# Tuning a minibinder against a bacterial DUF4188 protein

The surface this binder covers, on a bacterial DUF4188 domain-containing protein, is built from a helical stretch, neighboring strands and two loops. It mixes nonpolar side chains, including leucines, methionines and tryptophans, with threonines and positively charged arginine and lysine. The binder is a 63-residue minibinder with three helices.

Target sequence: MATIYPGRQTARMEGSFVVFLIGVRINRLLAIKRWTSVTRSMGPMLRELYAQPDLGFLHAETSLAWRGVTMIQYWRSFEHLHAYAHARDKAHLPAWAAFNRNVGSDGSVGIWHETYAVNPGQFETVYANMPRWGLAAAGEQVPATGKRNDAKSRMAAPLD

Starting binder: MSEKSRKLVESIMRLIREEYKSADPNDPDDMIVTAFLESDMREAKRLYASGTDAQVEEFLNFS

Co-folded model of the target and the binder:
């Protein structure tokens, strides 16, 4: 069961990071074998990422949205993400290889991604009565009090 | 709703039921596919009961 943290919390992150949004869209629902194969490969891919911290993967959140699945991934750097996405050593990343095979090319499943590099001073977060979630799960969760009491102050990247 | 749309919704409900039987709801690796199969079944049932041809087309296909 997830622990719910009462009150307002915020994420604290050292240095820069990357938010990587990736999703699949079911364009043809009757192509059920194709899109169920894609969705079944996402769990093993996430487990692979969590098992290998040297990849630079920090955390992911997954949700159903708009005829498909959207995943928010947090990465240490663009360089880490790029190296993972283009890795030639498929023997160490079998789940990533399977995901790429299952997307296919017949248009029944769409794939998209958006990548955002974020520096200190370019983000703020708040979580009220939530489990540790999103950026707070990728980094550190702290109370949204004092220098972290309002959005402008949180955006200014308080040192402590 | 037209007979064509009704049969298409019946087909997707049958396919979802078959896929659901092969998914293990207790296997963490099947959590995403199971949640999506359940969400799709709920929408399919709603459309079967009260959907329009346009809603069925959007549900099943989109360009």
């Amino acid at each position: 069961m997830a622990t719910i943290y009462p009150g307002r919390q915020t994420a604290r992150m050292e240095g820069s990071f990357v938010v990587f949004l990736i999703g699949v869209r079911i364009n043809r629902l009757l192509a059920i074998k194709r899109w169920t194969s894609v969705t079944r490969s996402m769990g093993p891919m996430l487990r692979e990422l969590y098992a290998q911290p040297d990849l630079g993967f920090l955390h992911a959140e997954t949700s159903l949205a708009w005829r498909g699945v959207t995943m928010i991934q947090y990465w240490r750097s663009f360089e880490h993400l790029h190296a993972y996405a283009h890795a030639r050593d498929k023997a160490h990343l079998p789940a990533w290889a399977a995901f790429n095979r299952n997307v296919g090319s017949d248009g029944s499943v769409g794939i998209w991604h958006e990548t955002y590099a974020v520096n200190p001073g370019q983000f703020e977060t708040v979580y009220a009565n939530m489990p540790r979630w999103g950026l707070a799960a990728a980094g550190e969760q702290v109370p949204a009090t004092g220098k972290r009491n309002d959005a402008k102050s949180r955006m200014a990247a308080p040192l402590d | 709703m037209s007979e064509k749309s009704r049969k298409l919704v019946e087909s997707i409900m049958r396919l979802i039921r078959e896929e659901y039987k092969s998914a293990d709801p207790n296997d963490p690796d099947d959590m995403i596919v199971t949640a999506f199969l359940e969400s799709d079944m709920r929408e399919a049932k709603r459309l079967y009961a009260s959907g329009t041809d346009a809603q069925v087309e959007e549900f099943l296909n989109f360009s």

Every structure here is a computed model of the binder with its target, and every outcome is a prediction from such models, not a measurement. Each round makes one mutation in the parent sequence, meaning the best design so far, and compares the variant with that parent. Mutations are always in the binder.

## Round 1: N61L

Asn61, in the binder's tail, only grazes the target's Asn27, Arg28 and Arg67. This mutation trades its amide for leucine.

Predicted binding is reduced, and the parent stays. The variant has no reliable modeled pose, so there are no new contacts to inspect. A greasy side chain may be a poor match for such polar neighbors.

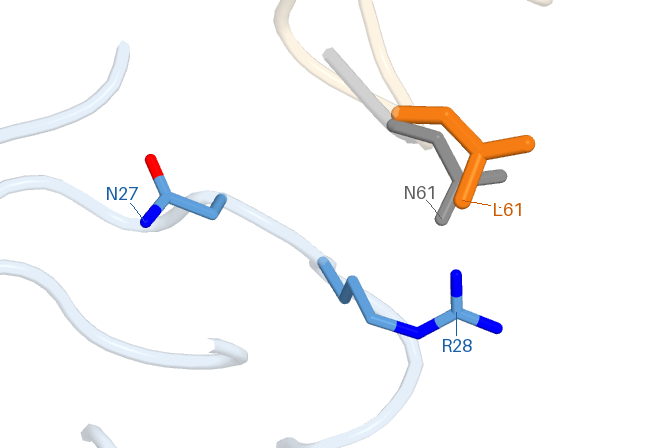
N61L near target Asn27 and Arg28, with the old side chain in gray, the new one in orange and target residues in blue. The close-ups each come from a single predicted structure, whose polar contacts are dashed; a bond that most other predictions lack is treated as absent in the text.

## Round 2: A23Y

Binder Ala23, in the loop after helix 1, lies just within reach of target Arg40. Here it becomes tyrosine.

The predicted effect is positive, and A23Y joins the parent sequence. The tyrosine rests against target Arg40 and hydrogen bonds to Thr36. Binder Glu19 and Ser22 lose their polar links to that arginine, while binder Asp30, Leu37 and Asp40 gain packing. A ring that covers the arginine and delivers a hydroxyl to the threonine seems to be worth the trade.

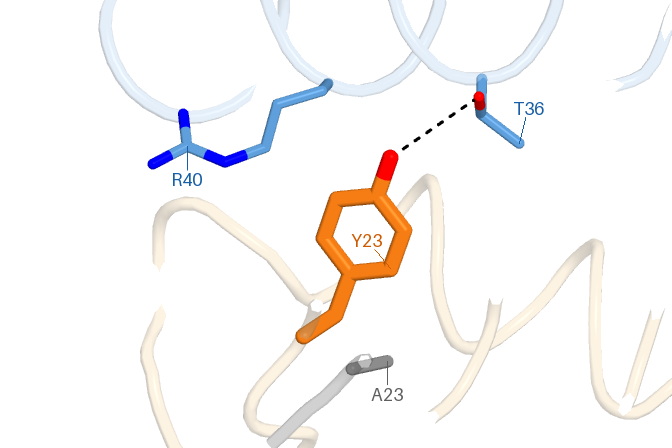
A23Y with target Thr36 and Arg40.

## Round 3: I16Y

Tyrosine next replaces Ile16, a helix 1 residue that brushes the target's Ile32.

This variant underperforms in silico and is set aside. Tyr16 meets target Ile32 and Trp35 and hydrogen bonds to the Leu29 backbone, but binder Ile32, Leu37 and Asp40 all lose some packing. The larger ring may make its contacts at the cost of unseating helix 2.

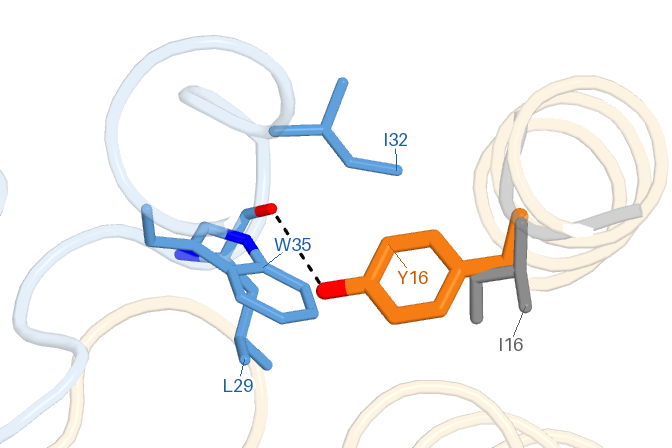
I16Y with target Leu29, Ile32 and Trp35.

## Round 4: I32V

The binder's own Ile32, on helix 2, sits against target Met42 and Thr62. Valine keeps the branched shape with one carbon fewer.

The variant is predicted to bind more weakly, so isoleucine stays. Val32 only skims target Thr39, Met42 and Leu64, which suggests that it is too short to fill this mostly nonpolar space.

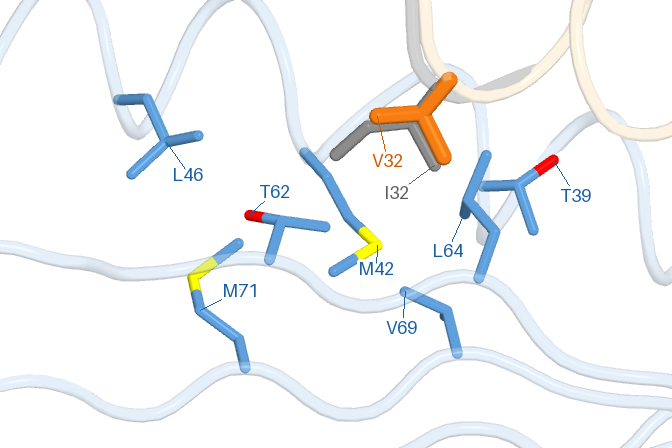
I32V among target residues including Thr39, Met42, Thr62 and Leu64.

## Round 5: V33Y

Binder Val33 nestles against Thr36, Thr39 and Arg40 on the target's helical stretch. The mutation puts a tyrosine there.

Predicted binding is sharply reduced, and valine is kept. Modeling finds no convincing placement for the variant. The helices probably approach too closely here to admit an aromatic ring.

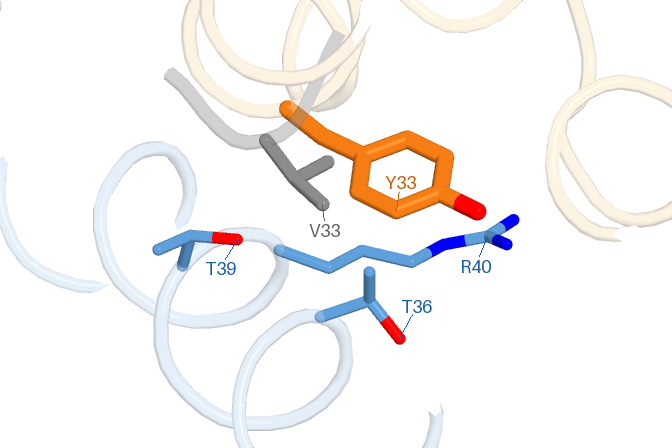
V33Y with target Thr36, Thr39 and Arg40.

## Round 6: P28I

Pro28, at the start of binder helix 2, makes only glancing contact with target Gly43. It is changed to isoleucine.

The predicted effect is negative, and the parent stands. Ile28 stays at the fringe, near target Gly43 and Arg47, so contacts do not explain the result. Proline often suits the first turn of a helix and may help shape the binder here.

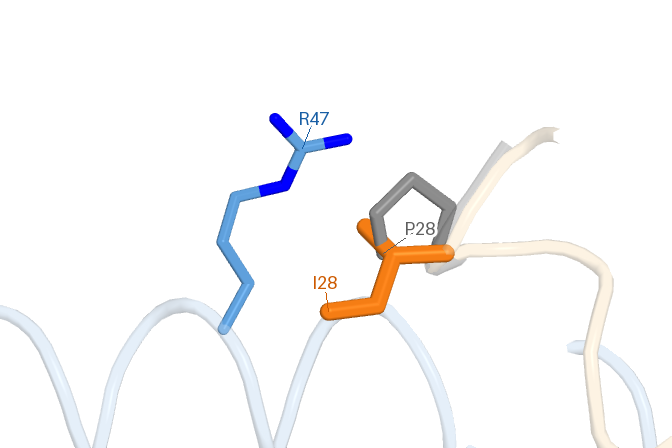
P28I near target Arg47.

## Round 7: I32H

Binder Ile32, which contacts target Met42 and Thr62, now becomes histidine.

Predicted binding is reduced, and the mutation is dropped. His32 reaches the same partners, but binder Leu37 slips from target Thr36, and binder Asp40 from target Trp35. Together with the valine result, this suggests that the site prefers both isoleucine's reach and its nonpolar character.

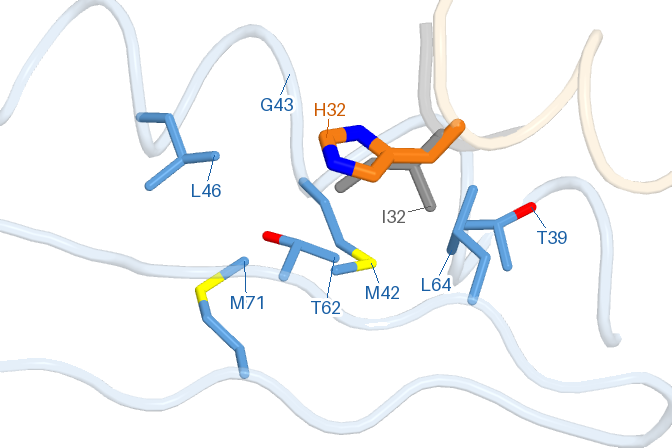
I32H among target residues including Met42, Leu46, Thr62 and Met71.

## Round 8: D29L

Asp29, early in binder helix 2, lies against target Pro44 and Arg47 and forms a salt bridge with the arginine. Leucine has a similar branched outline and no charge.

The variant underperforms its parent in silico and is not kept. Leu29 touches target Leu46 and Arg47, but the salt bridge is gone, as is the neighboring one between binder Asp30 and target Arg40. Nonpolar contact apparently cannot make up for those charge pairs.

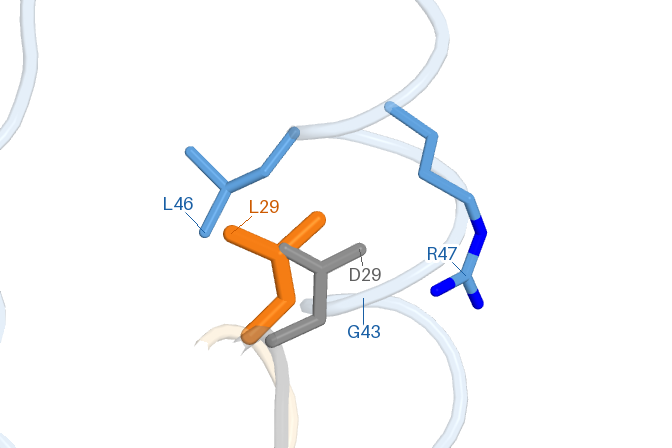
D29L with target Gly43, Leu46 and Arg47, the old binder overlaid on the new pose.

## Round 9: D29Q

The same Asp29, partner to target Pro44 and Arg47, is changed to glutamine, which is polar, neutral and longer.

The predicted effect is strongly negative, so aspartate remains. No dependable pose emerges. The missing charge is again a likely factor, though it does not explain why glutamine costs more than leucine.

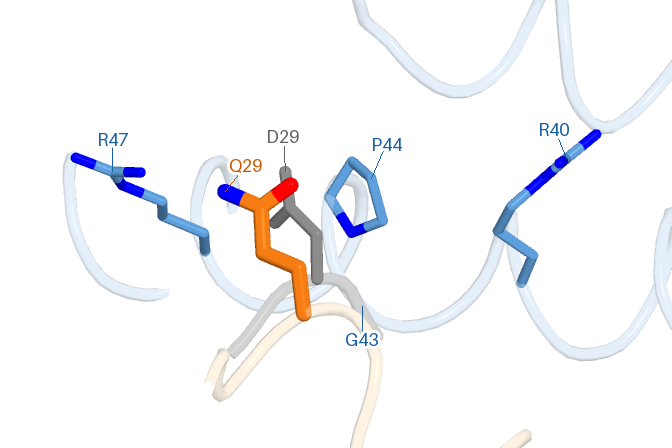
D29Q with target Arg40, Gly43, Pro44 and Arg47.

## Round 10: L37W

Leu37, midway along binder helix 2, leans on target Trp35 and Thr36. Tryptophan offers a much larger nonpolar surface.

This design is predicted to bind more weakly, and leucine stays. Trp37 keeps both partners and adds target Ile32, but on binder helix 1, Glu19 loses its salt bridge to target Lys33 and Ile12 leaves target Leu30. The bulky ring may push that helix out of position.

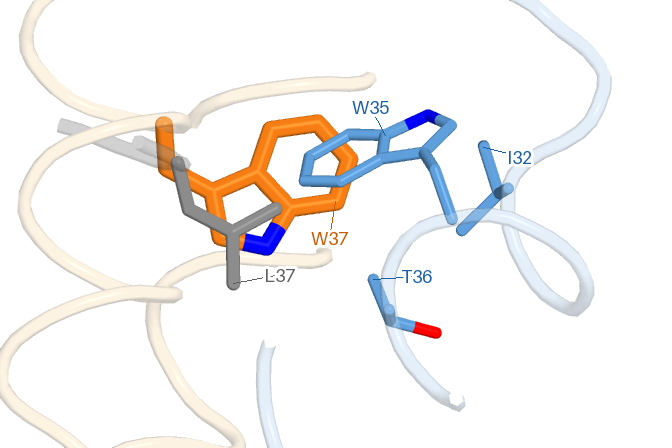
L37W with target Ile32, Trp35 and Thr36.

## Round 11: F62P

In the current parent, Phe62 in the binder's tail rests on target Asn27. The mutation substitutes proline.

Predicted binding is improved, and F62P is carried forward alongside A23Y. Pro62 lies against target Arg67 and makes a backbone hydrogen bond to Arg25, although binder Glu43 and Phe59 lose touch with target Trp66. Proline restricts backbone motion, which may hold the tail in a shape that suits this edge of the site.

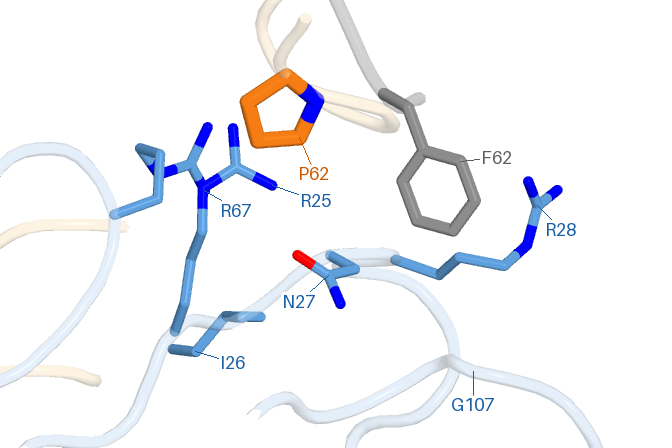
F62P among target residues including Arg25, Asn27 and Arg67.

## Round 12: F59M

Phe59, on binder helix 3, contacts target Leu29 and Arg67, with a backbone hydrogen bond to the latter. Methionine replaces its ring with a flexible chain.

The variant underperforms by a wide margin in silico and is discarded. Met59 keeps the hydrogen bond and the target Leu29 contact, while its packing shifts from Arg67 to Trp66. Next door, binder Leu60 loses its backbone-to-backbone hydrogen bond with target Leu29. The rigid phenyl ring plausibly keeps this segment aligned with the target loop.

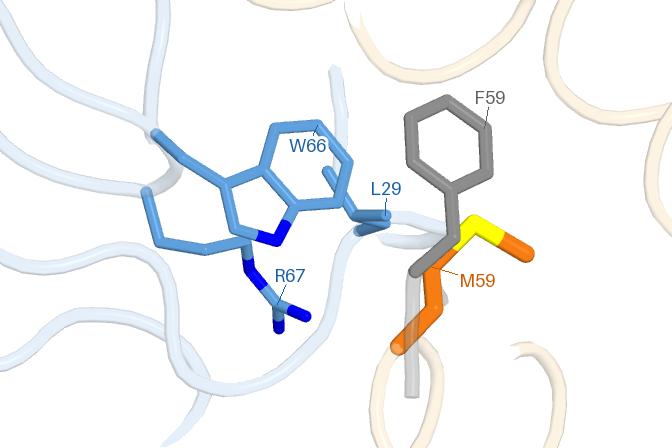
F59M with target Leu29, Trp66 and Arg67.

## Round 13: F59W

Binder Phe59, set against target Leu29 and Arg67, is now exchanged for a larger aromatic, tryptophan.

The predicted effect is negative, and phenylalanine stays. Trp59 retains the target Leu29 contact and the backbone hydrogen bond but no longer packs against Arg67, and binder Ile12 parts from target Leu29. The penalty is smaller than with methionine, suggesting that a ring helps here and that its size matters too.

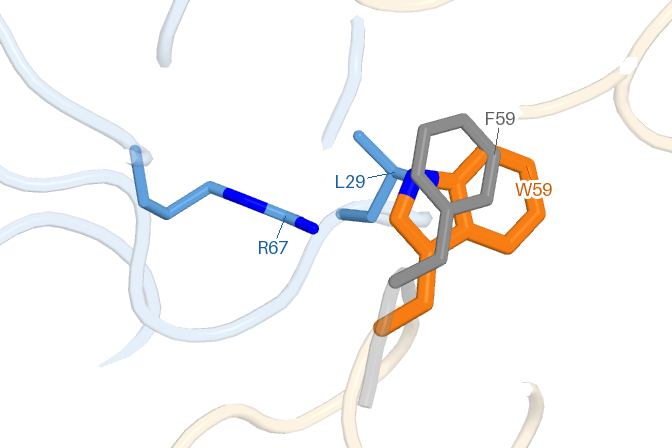
F59W with target Leu29 and Arg67.

## Round 14: A49K

Ala49, near the end of binder helix 2, has no consistent contact with the target. It becomes lysine.

Predicted binding is essentially unchanged, and the parent is retained. Lys49 finds no regular partner either, and is probably too far from the interface for its charge to matter.

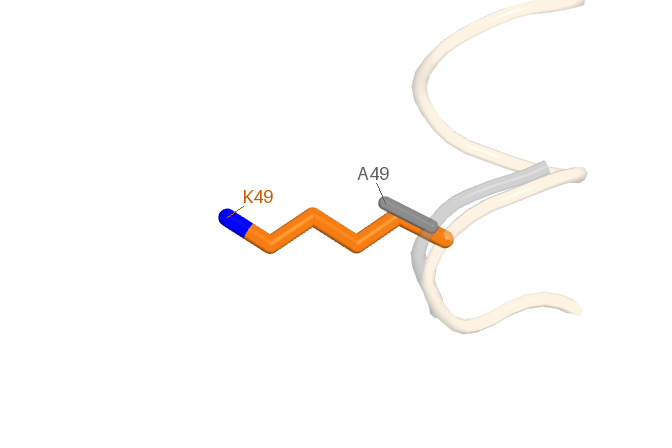
A49K, with no target residue close enough to be drawn.

## Round 15: D29N

Asparagine replaces binder Asp29, closely copying the shape that touches target Pro44 and pairs with Arg47, but without the charge.

The variant is predicted to bind more weakly and is left behind. Asn29 still meets target Pro44 but loses both the packing and the salt bridge with Arg47. With leucine, glutamine and asparagine all falling short, negative charge looks like the important feature.

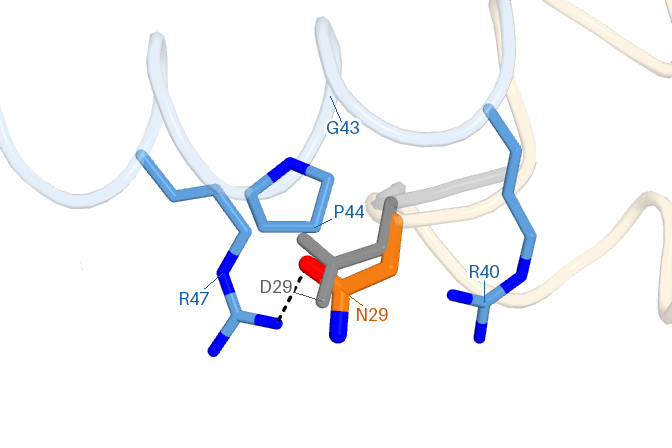
D29N with target Arg40, Gly43, Pro44 and Arg47.

## Round 16: D40A

In this parent, Asp40 on helix 2 only lightly touches target Leu29 and Trp35. The mutation trims it to alanine.

The predicted effect is about neutral, and the mutation is not adopted. Ala40 picks up contact with target Trp66, as does binder Phe59. This aspartate has no salt bridge with the target to lose, which may be why it is replaceable.

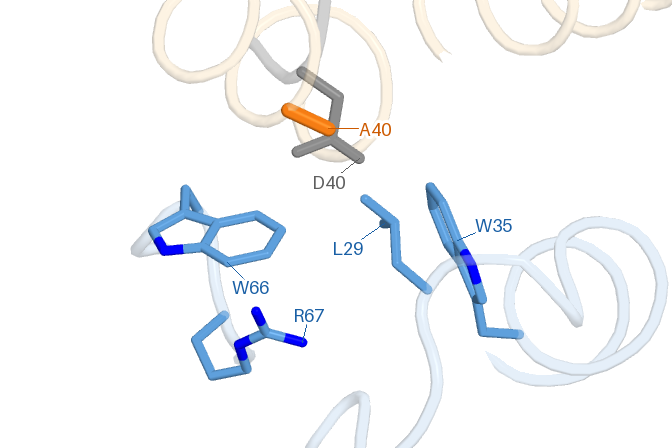
D40A with target Leu29, Trp35, Trp66 and Arg67.

## Round 17: I12K

Ile12, on binder helix 1, sits against target Leu29 and Leu30. Lysine introduces a long, positively charged side chain.

Predicted binding is greatly reduced, so isoleucine remains. The variant cannot be placed on the target with confidence. Burying a charge against leucines is likely costly, and the target's nearby positive residues may add repulsion.

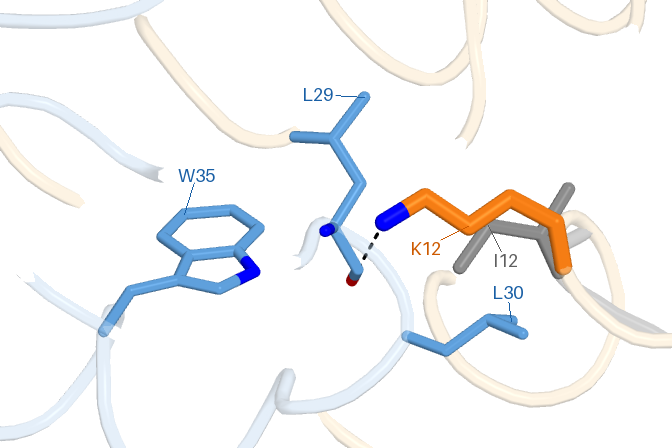
I12K with target Leu29, Leu30 and Trp35.

## Round 18: F36M

Phe36, on binder helix 2, fills a patch formed by target Ile26, Trp35, Thr39, Leu64, Gly68 and Val69. It is changed to methionine.

The variant outperforms in silico and becomes the parent sequence. Met36 keeps all of those partners except Leu64. Binder Phe59 regains target Trp66, and binder Leu15 takes over from Ile12 against target Leu30. A flexible nonpolar chain may follow this surface more easily than a ring, letting the rest of the binder settle.

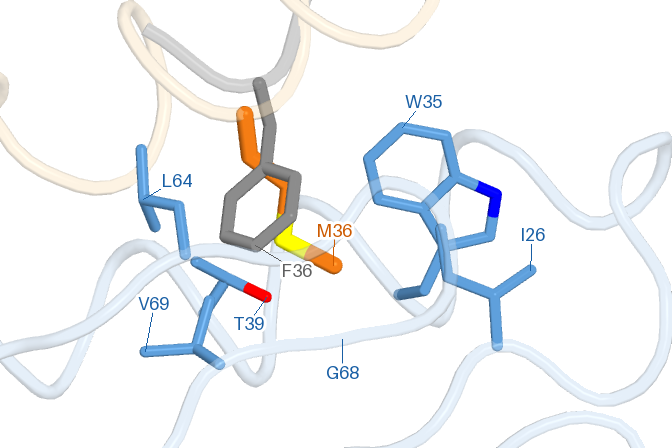
F36M with target Ile26, Trp35, Thr39, Leu64, Gly68 and Val69.

## The resulting design: A23Y, F36M and F62P

The best design in the series is: MSEKSRKLVESIMRLIREEYKSYDPNDPDDMIVTAMLESDMREAKRLYASGTDAQVEEFLNPS

It is predicted to bind far more tightly than the starting binder, and its interface is modeled with confidence.

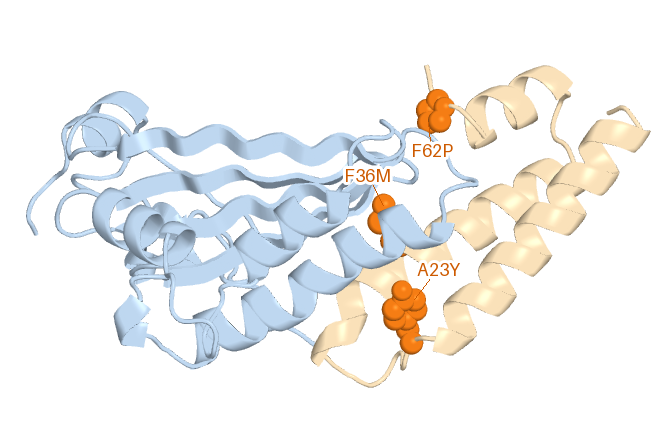
The whole final complex, with the target in pale blue, the binder in pale orange and the side chains that differ from the start as orange spheres.

## What this target wants from a binder

The predictions favor a closely fitted nonpolar center on binder helix 2. That means isoleucine at 32 against target Met42 and Thr62, a compact valine at 33, a flexible methionine at 36 beside target Ile26 and Trp35, and leucine at 37. Around target Leu29, they favor the binder's nonpolar Ile12 and the ring of Phe59, with the Leu60 backbone supplying a hydrogen bond.

Toward the edges, the models favor a negative charge at binder position 29, facing target Arg47. The best design also pairs binder Asp30 with target Arg40 and binder Glu19 with target Lys33, though neither position is varied here. In the binder's loops, tyrosine at 23 is preferred for reaching target Thr36 and Arg40, and proline at 62 beside target Asn27 and Arg67.

The predictions argue against large aromatics at binder positions 16, 33 and 37, a shorter or polar residue at 32, a neutral one at 29, lysine at 12, and methionine or tryptophan at 59. Binder positions 40 and 49 tolerate the changes tried, but Pro28 and Asn61 appear worth keeping despite their light contact. Above all, the models favor side chains that fit their own site while leaving the neighboring helices seated.